# Sequence changes in a nanobody against a Poribacteria Ig-like protein

The target is a FlgD/Vpr Ig-like domain-containing protein from Poribacteria bacterium.

Target sequence: MSVHITPKTIQKWIDIAHTADDGSLTFRRGIANLETLLAILAPAETALLPNYPNPFNPETWIPYHLAHAADVTVAIYDTKGAPVRLLDLGHQSAGYYTDRAKAAYWDGRNDSGELVTSGIYFYQLHAGNYTALRRMVILK

Starting nanobody, numbered sequentially rather than by an antibody scheme: QLQLVESGGGLVQAGGSLRLSCTASGSYAEAGWFRQGPGKEREFVAYIFVAWDLTYYADSVKGRFTISRDNAKNTLYLQMNSLKSEDTAVYYCAAKRSIFDDDDVWGKGTRVTVSS

All structures here are computed models, and all binding outcomes are predictions drawn from them, not measurements.

1. Introducing Ile99Leu into the binder's CDR3 loop is predicted to lower binding. Ile99 rests against Tyr77 on a target strand, whereas the leucine variant cannot be placed reliably on the target. The two side chains are equally large but branch at different carbons, so shape probably matters here. The starting design remains the parent sequence, on which the next variant is built.

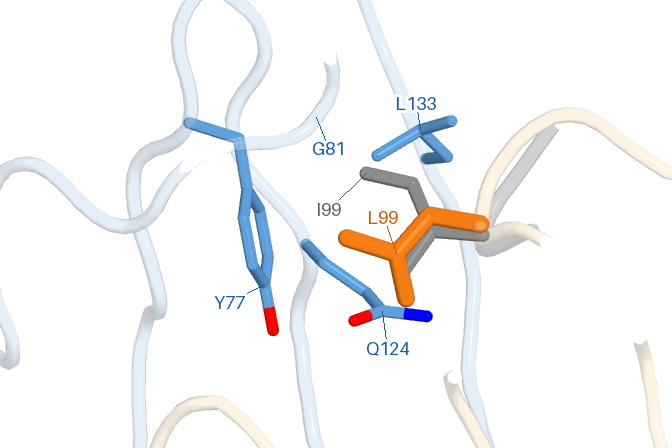
Ile99Leu overlaid on the parent's pose, with the old side chain gray, the new one orange, and target Tyr77, Gly81, Gln124 and Leu133 blue. Each close-up shows one of several predicted models, with close polar atoms joined by dashes; only those that persist from model to model count as bonds in the text.

2. If Trp52Ile and Ile99Leu are tested together, they should come out behind the parent sequence. Trp52, in CDR2, lies against target Ala75, Tyr77, Pro83, Arg85 and Leu86 and hydrogen-bonds to Asp111. Isoleucine has neither its broad ring nor its hydrogen-bond donor. However, the variant's binding geometry is uncertain, and Ile99Leu is unfavorable alone, so the cost of Trp52Ile is unknown. Neither change is kept.

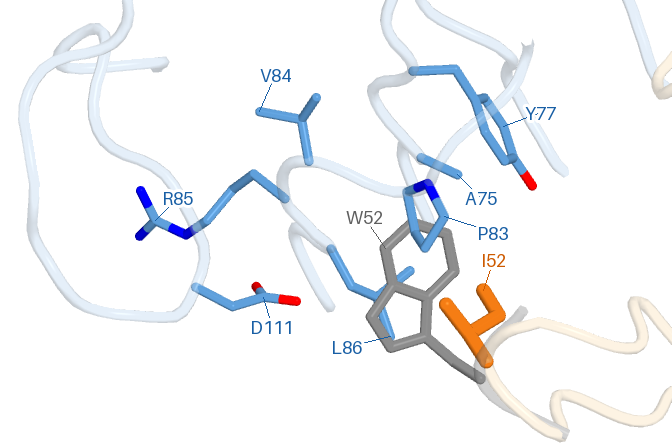
Trp52Ile overlaid on the parent's pose, near target Tyr77, Pro83, Leu86 and Asp111.

3. The sequence containing Phe100Ile is predicted to bind more loosely. In CDR3, Phe100 meets target loop residues Thr79 and Gly81 and strand residues Phe122 and Leu133. The variant yields no dependable model of the complex, but a shorter, branched side chain plausibly cannot span this patch as a flat ring does. Phe100 stays.

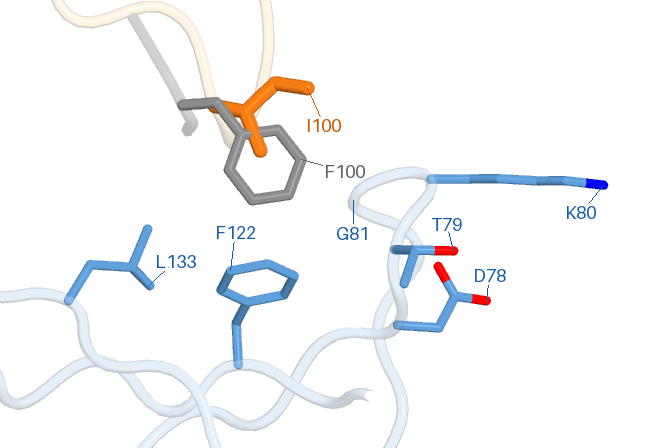
Phe100Ile overlaid on the parent's pose, near target Thr79, Gly81, Phe122 and Leu133.

4. The variant with Trp52Tyr and Phe100Ser is expected to bind less tightly than the parent sequence. Tyrosine offers a smaller ring to the surface around target Pro83, while small, polar serine offers little to hydrophobic Phe122 and Leu133. Either change could be responsible, and the new contacts cannot be established. Both are dropped.

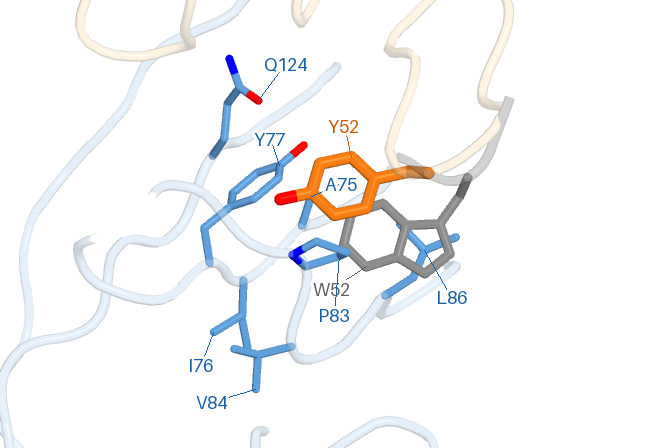
Trp52Tyr overlaid on the parent's pose, near target Ala75, Tyr77, Pro83 and Leu86.

5. Introducing Phe49Ile with Trp52Leu is predicted to weaken binding. Phe49, early in CDR2, sits against target His126, and Trp52 covers the patch around target Tyr77 and Leu86. Replacing both rings with smaller aliphatic groups may leave these surfaces poorly covered, though the variant's placement is too uncertain to show this. The parent sequence is unchanged.

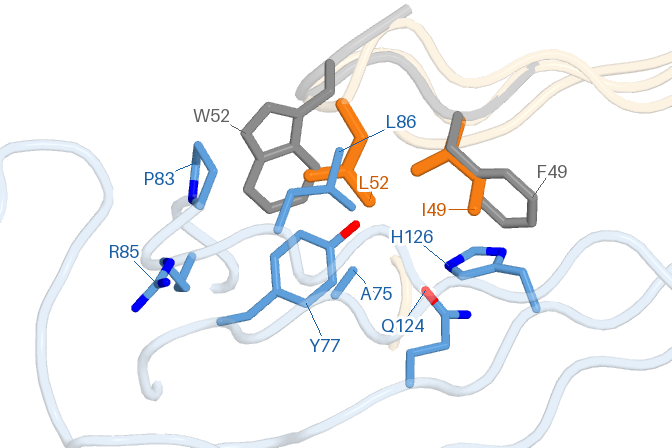
Trp52Leu and Phe49Ile overlaid on the parent's pose, near target Tyr77, Pro83, Leu86 and His126.

6. If Glu30Ser and Asp104Tyr are tested together, they should come out ahead of the parent sequence. Glu30, in CDR1, only grazes target Gln124, and Ser30 makes no lasting contact. Position 104, in CDR3, has no stable target partner before or after. The contacts therefore do not explain the gain; removing two negative charges might alter electrostatics or loop conformation. Both changes enter the parent sequence.

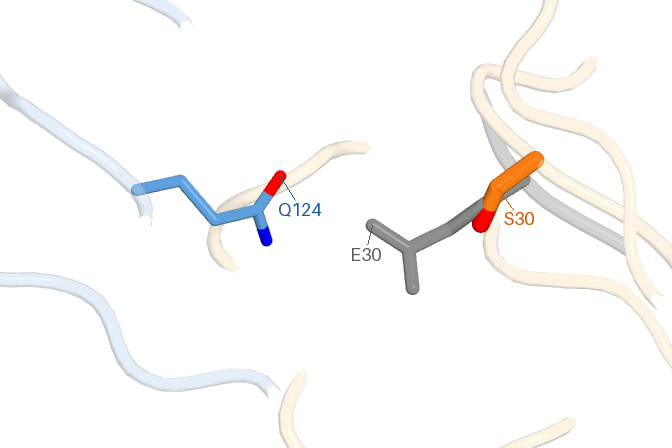
Glu30Ser beside target Gln124.

7. The sequence containing Ser30Asp is predicted to bind about as tightly as its parent. Unlike serine, Asp30 brushes target Tyr77, Gln124 and His126. In the binder's framework, Arg42 and Phe44 gain backbone hydrogen bonds to target Asn129, and Phe44 also meets Gly128. Additional contacts evidently need not improve the outcome, perhaps because bringing a carboxylate near the interface has its own cost. Ser30 stays.

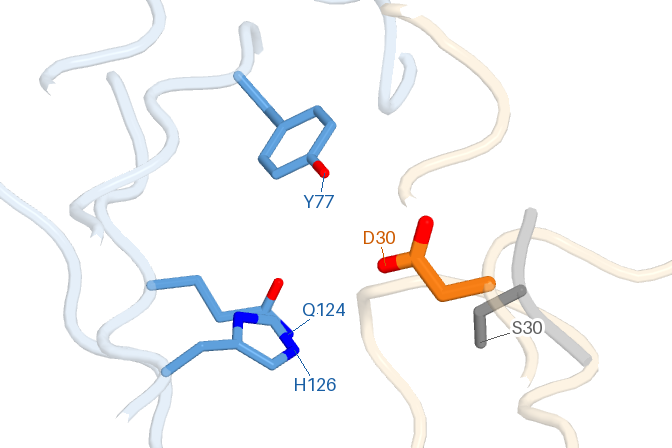
Ser30Asp with target Tyr77, Gln124 and His126.

8. The Tyr56Val variant is expected to bind about as tightly as the parent sequence. Tyr56, just after CDR2, hydrogen-bonds to target Thr73 and leans on His126. Valine gives up both interactions and contacts target Gly128 instead. This suggests that the hydroxyl and ring are dispensable in this background, or that the new contact compensates. The change is not adopted.

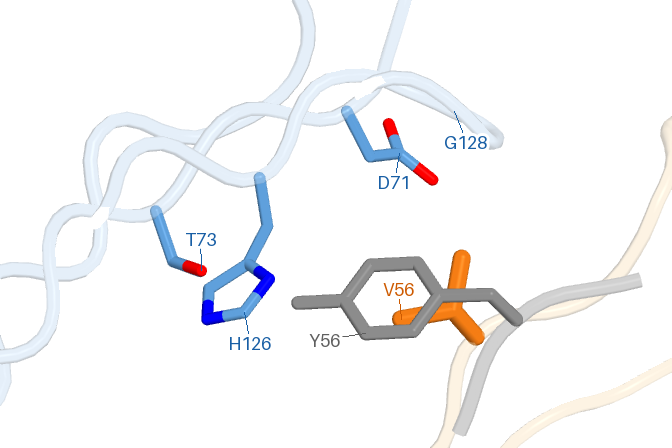
Tyr56Val with target Asp71, Thr73, His126 and Gly128.

9. Introducing Ile99Leu into the current parent sequence is predicted to lower binding sharply. Ile99 here touches target Gly81 as well as Tyr77, and with leucine the model again settles on no trustworthy arrangement. Seeing this in a second background strengthens the inference that isoleucine's branch near the backbone suits this site. Ile99 is retained.

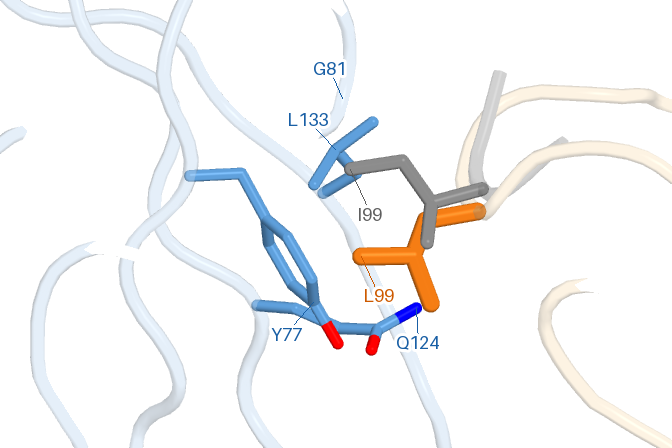
Ile99Leu overlaid on the parent's pose, near target Tyr77, Gly81, Gln124 and Leu133.

10. If Ser30Asp is tested with Phe49Leu, the pair should come out ahead of the parent sequence. Phe49 contacts target His126 and Thr131, whereas Leu49 lies against Thr73 and Leu86, as binder Leu54 loosens its contact with Leu86. Asp30 skims target Tyr77 and Gln124, and the framework contacts of variant 7 return. Since Ser30Asp alone makes little difference, the gain probably depends on leucine finding a suitable aliphatic neighbor, possibly with help from Asp30. Both changes are carried forward.

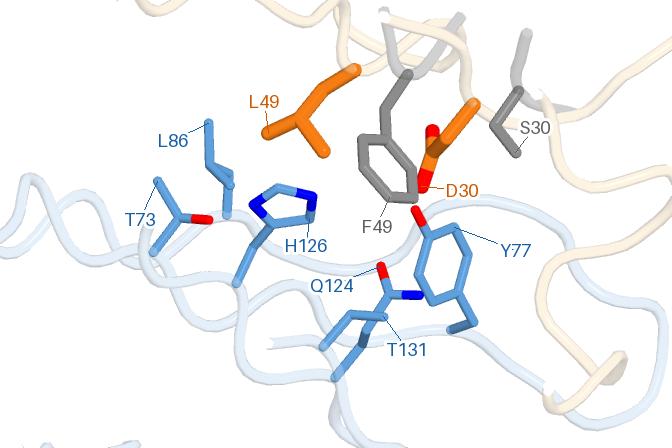
Phe49Leu and Ser30Asp with target Thr73, Tyr77, Leu86, Gln124, His126 and Thr131.

11. The sequence containing Asp102Pro is predicted to bind more tightly. Neither residue at this CDR3 position holds a contact with the target, and binder Arg42 even loses its backbone hydrogen bond to target Asn129, so contacts offer no explanation. Proline restricts the backbone and may steady the loop carrying Ile99 and Phe100; losing a negative charge is another possibility. Pro102 joins the parent sequence.

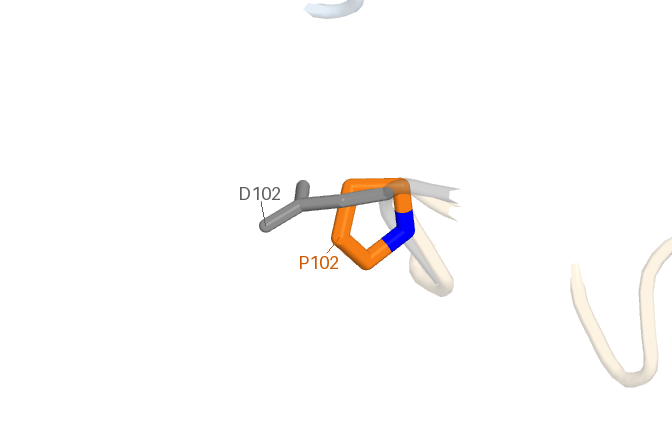
Asp102Pro, with no target residue near enough to be drawn.

12. The variant with Trp52Phe and Leu54Ile is expected to bind less tightly than the parent sequence. Phe52 keeps tryptophan's packing partners but lacks the ring NH that bonds to target Asp111. Its CDR2 neighbor Ile54 sits more firmly against target Leu86 than leucine does. Elsewhere, binder Leu49 loses target Thr73, binder Tyr56 loses the hydrogen bond and packing it now has with target Asp88, and binder Asp59 approaches the like-charged target Asp71. These costs plausibly outweigh the closer fit at position 54. Neither change is kept.

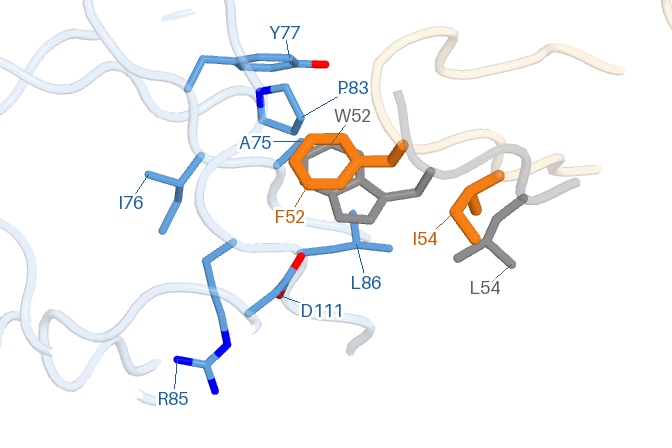
Trp52Phe and Leu54Ile with target Tyr77, Pro83, Leu86 and Asp111.

13. Introducing Ile99Leu with Phe100Met is predicted to reduce binding greatly. In the parent sequence, these neighbors together cover target Tyr77, the loop from Thr79 to Gly81, Phe122 and Leu133. The variant has no reliable bound arrangement. Flexible methionine may substitute poorly for a rigid ring, but Ile99Leu alone could account for the loss. Both are discarded.

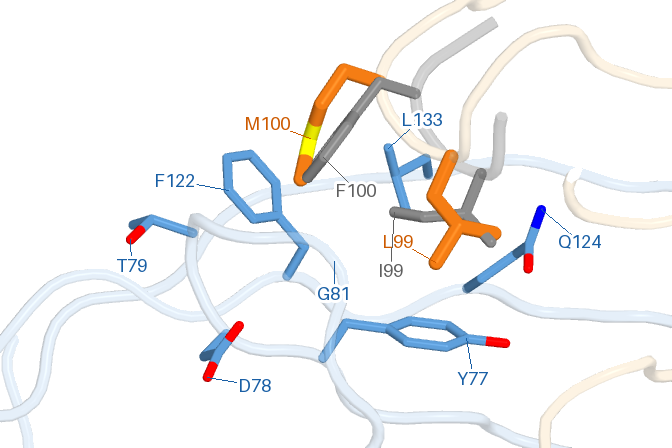
Phe100Met and Ile99Leu with target Tyr77, Thr79, Gly81, Phe122 and Leu133.

14. If Lys96Arg and Tyr104His are tested together, they should fall far behind the parent sequence. At opposite ends of CDR3, Lys96 lightly touches target Gln124 and Thr131, and Tyr104 now grazes His126 and Thr131. Arg96 adds a faint contact with His126, while His104 holds none. Binder Leu49 shifts from target Thr73 to His126, which binder Tyr47 no longer rests against. Binder Leu54 gains target Thr73 and Leu86, and binder Tyr56 loses its hydrogen bond to Asp88. This wider rearrangement may explain the drop, but neither change can be singled out. The parent sequence stands.

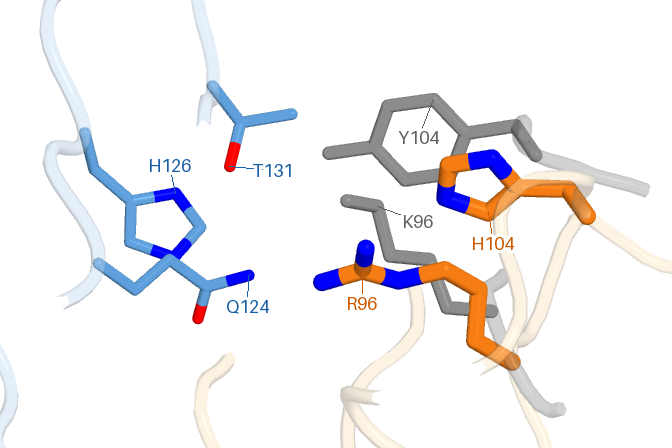
Lys96Arg and Tyr104His with target Gln124, His126 and Thr131.

15. The sequence containing Ala51Phe and Trp52Tyr is predicted to bind far more loosely. In CDR2, Phe51 keeps alanine's contact with target Pro83 and adds Tyr77. Tyr52 covers the same residues as tryptophan but hydrogen-bonds to the target backbone at Ile76, Val84 and Arg85 instead of to Asp111. Binder Leu54 gains target Leu86, while Leu49 and Tyr56 lose target Thr73 and Asp88, respectively. The new rings may nudge the loop out of position. Neither change is kept.

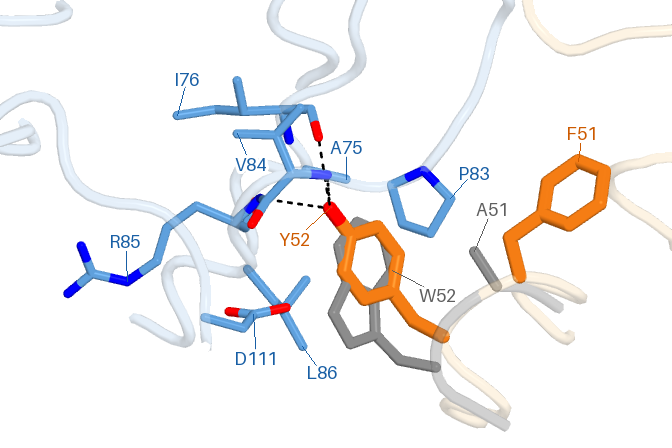
Trp52Tyr and Ala51Phe with target Ile76, Pro83, Val84, Arg85 and Asp111.

The best design overall is variant 11, which differs from the start by Glu30Asp, Phe49Leu, Asp102Pro and Asp104Tyr. It is predicted to bind far better than the starting nanobody, and its interface is modeled with confidence.

Final sequence: QLQLVESGGGLVQAGGSLRLSCTASGSYADAGWFRQGPGKEREFVAYILVAWDLTYYADSVKGRFTISRDNAKNTLYLQMNSLKSEDTAVYYCAAKRSIFDPDYVWGKGTRVTVSS

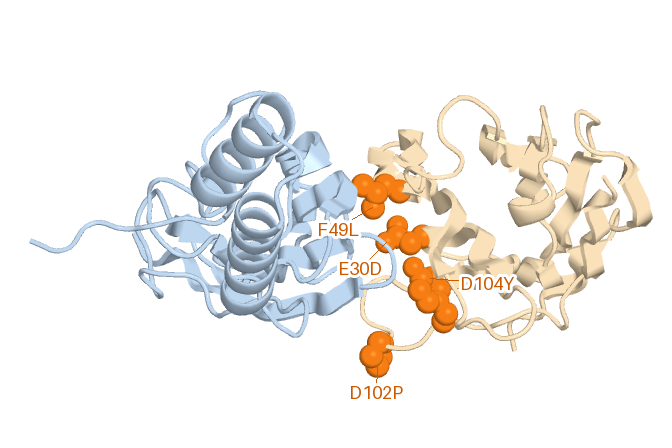
The final complex, with the target pale blue, the binder pale orange, and side chains that differ from the start as orange spheres.

The predictions favor a binder anchored by Trp52, Ile99 and Phe100. Position 52 appears to need a broad ring that covers the surface around target Tyr77 and Pro83 while donating a hydrogen bond to Asp111. Position 99 favors beta-branched isoleucine against target Tyr77, Gly81 and Leu133, and position 100 an aromatic ring between the target's Thr79 loop and Phe122.

Around these anchors, the favored design places aliphatic Leu49 against target Thr73 and Leu86, and small Ala51 against Pro83. Hydrogen bonds link binder Tyr47 to target Thr73 and His126, binder Tyr56 to Asp88, binder Asp59 to His91, and the binder's Phe44 backbone to Asn129. Binder Lys62 forms a salt bridge with target Asp71. The predictions also favor Pro102 and keeping Lys96 with Tyr104, although these have little or no contact with the target. They argue against leucine at 99, isoleucine at 100 and, less certainly because it is never changed alone, any replacement of Trp52.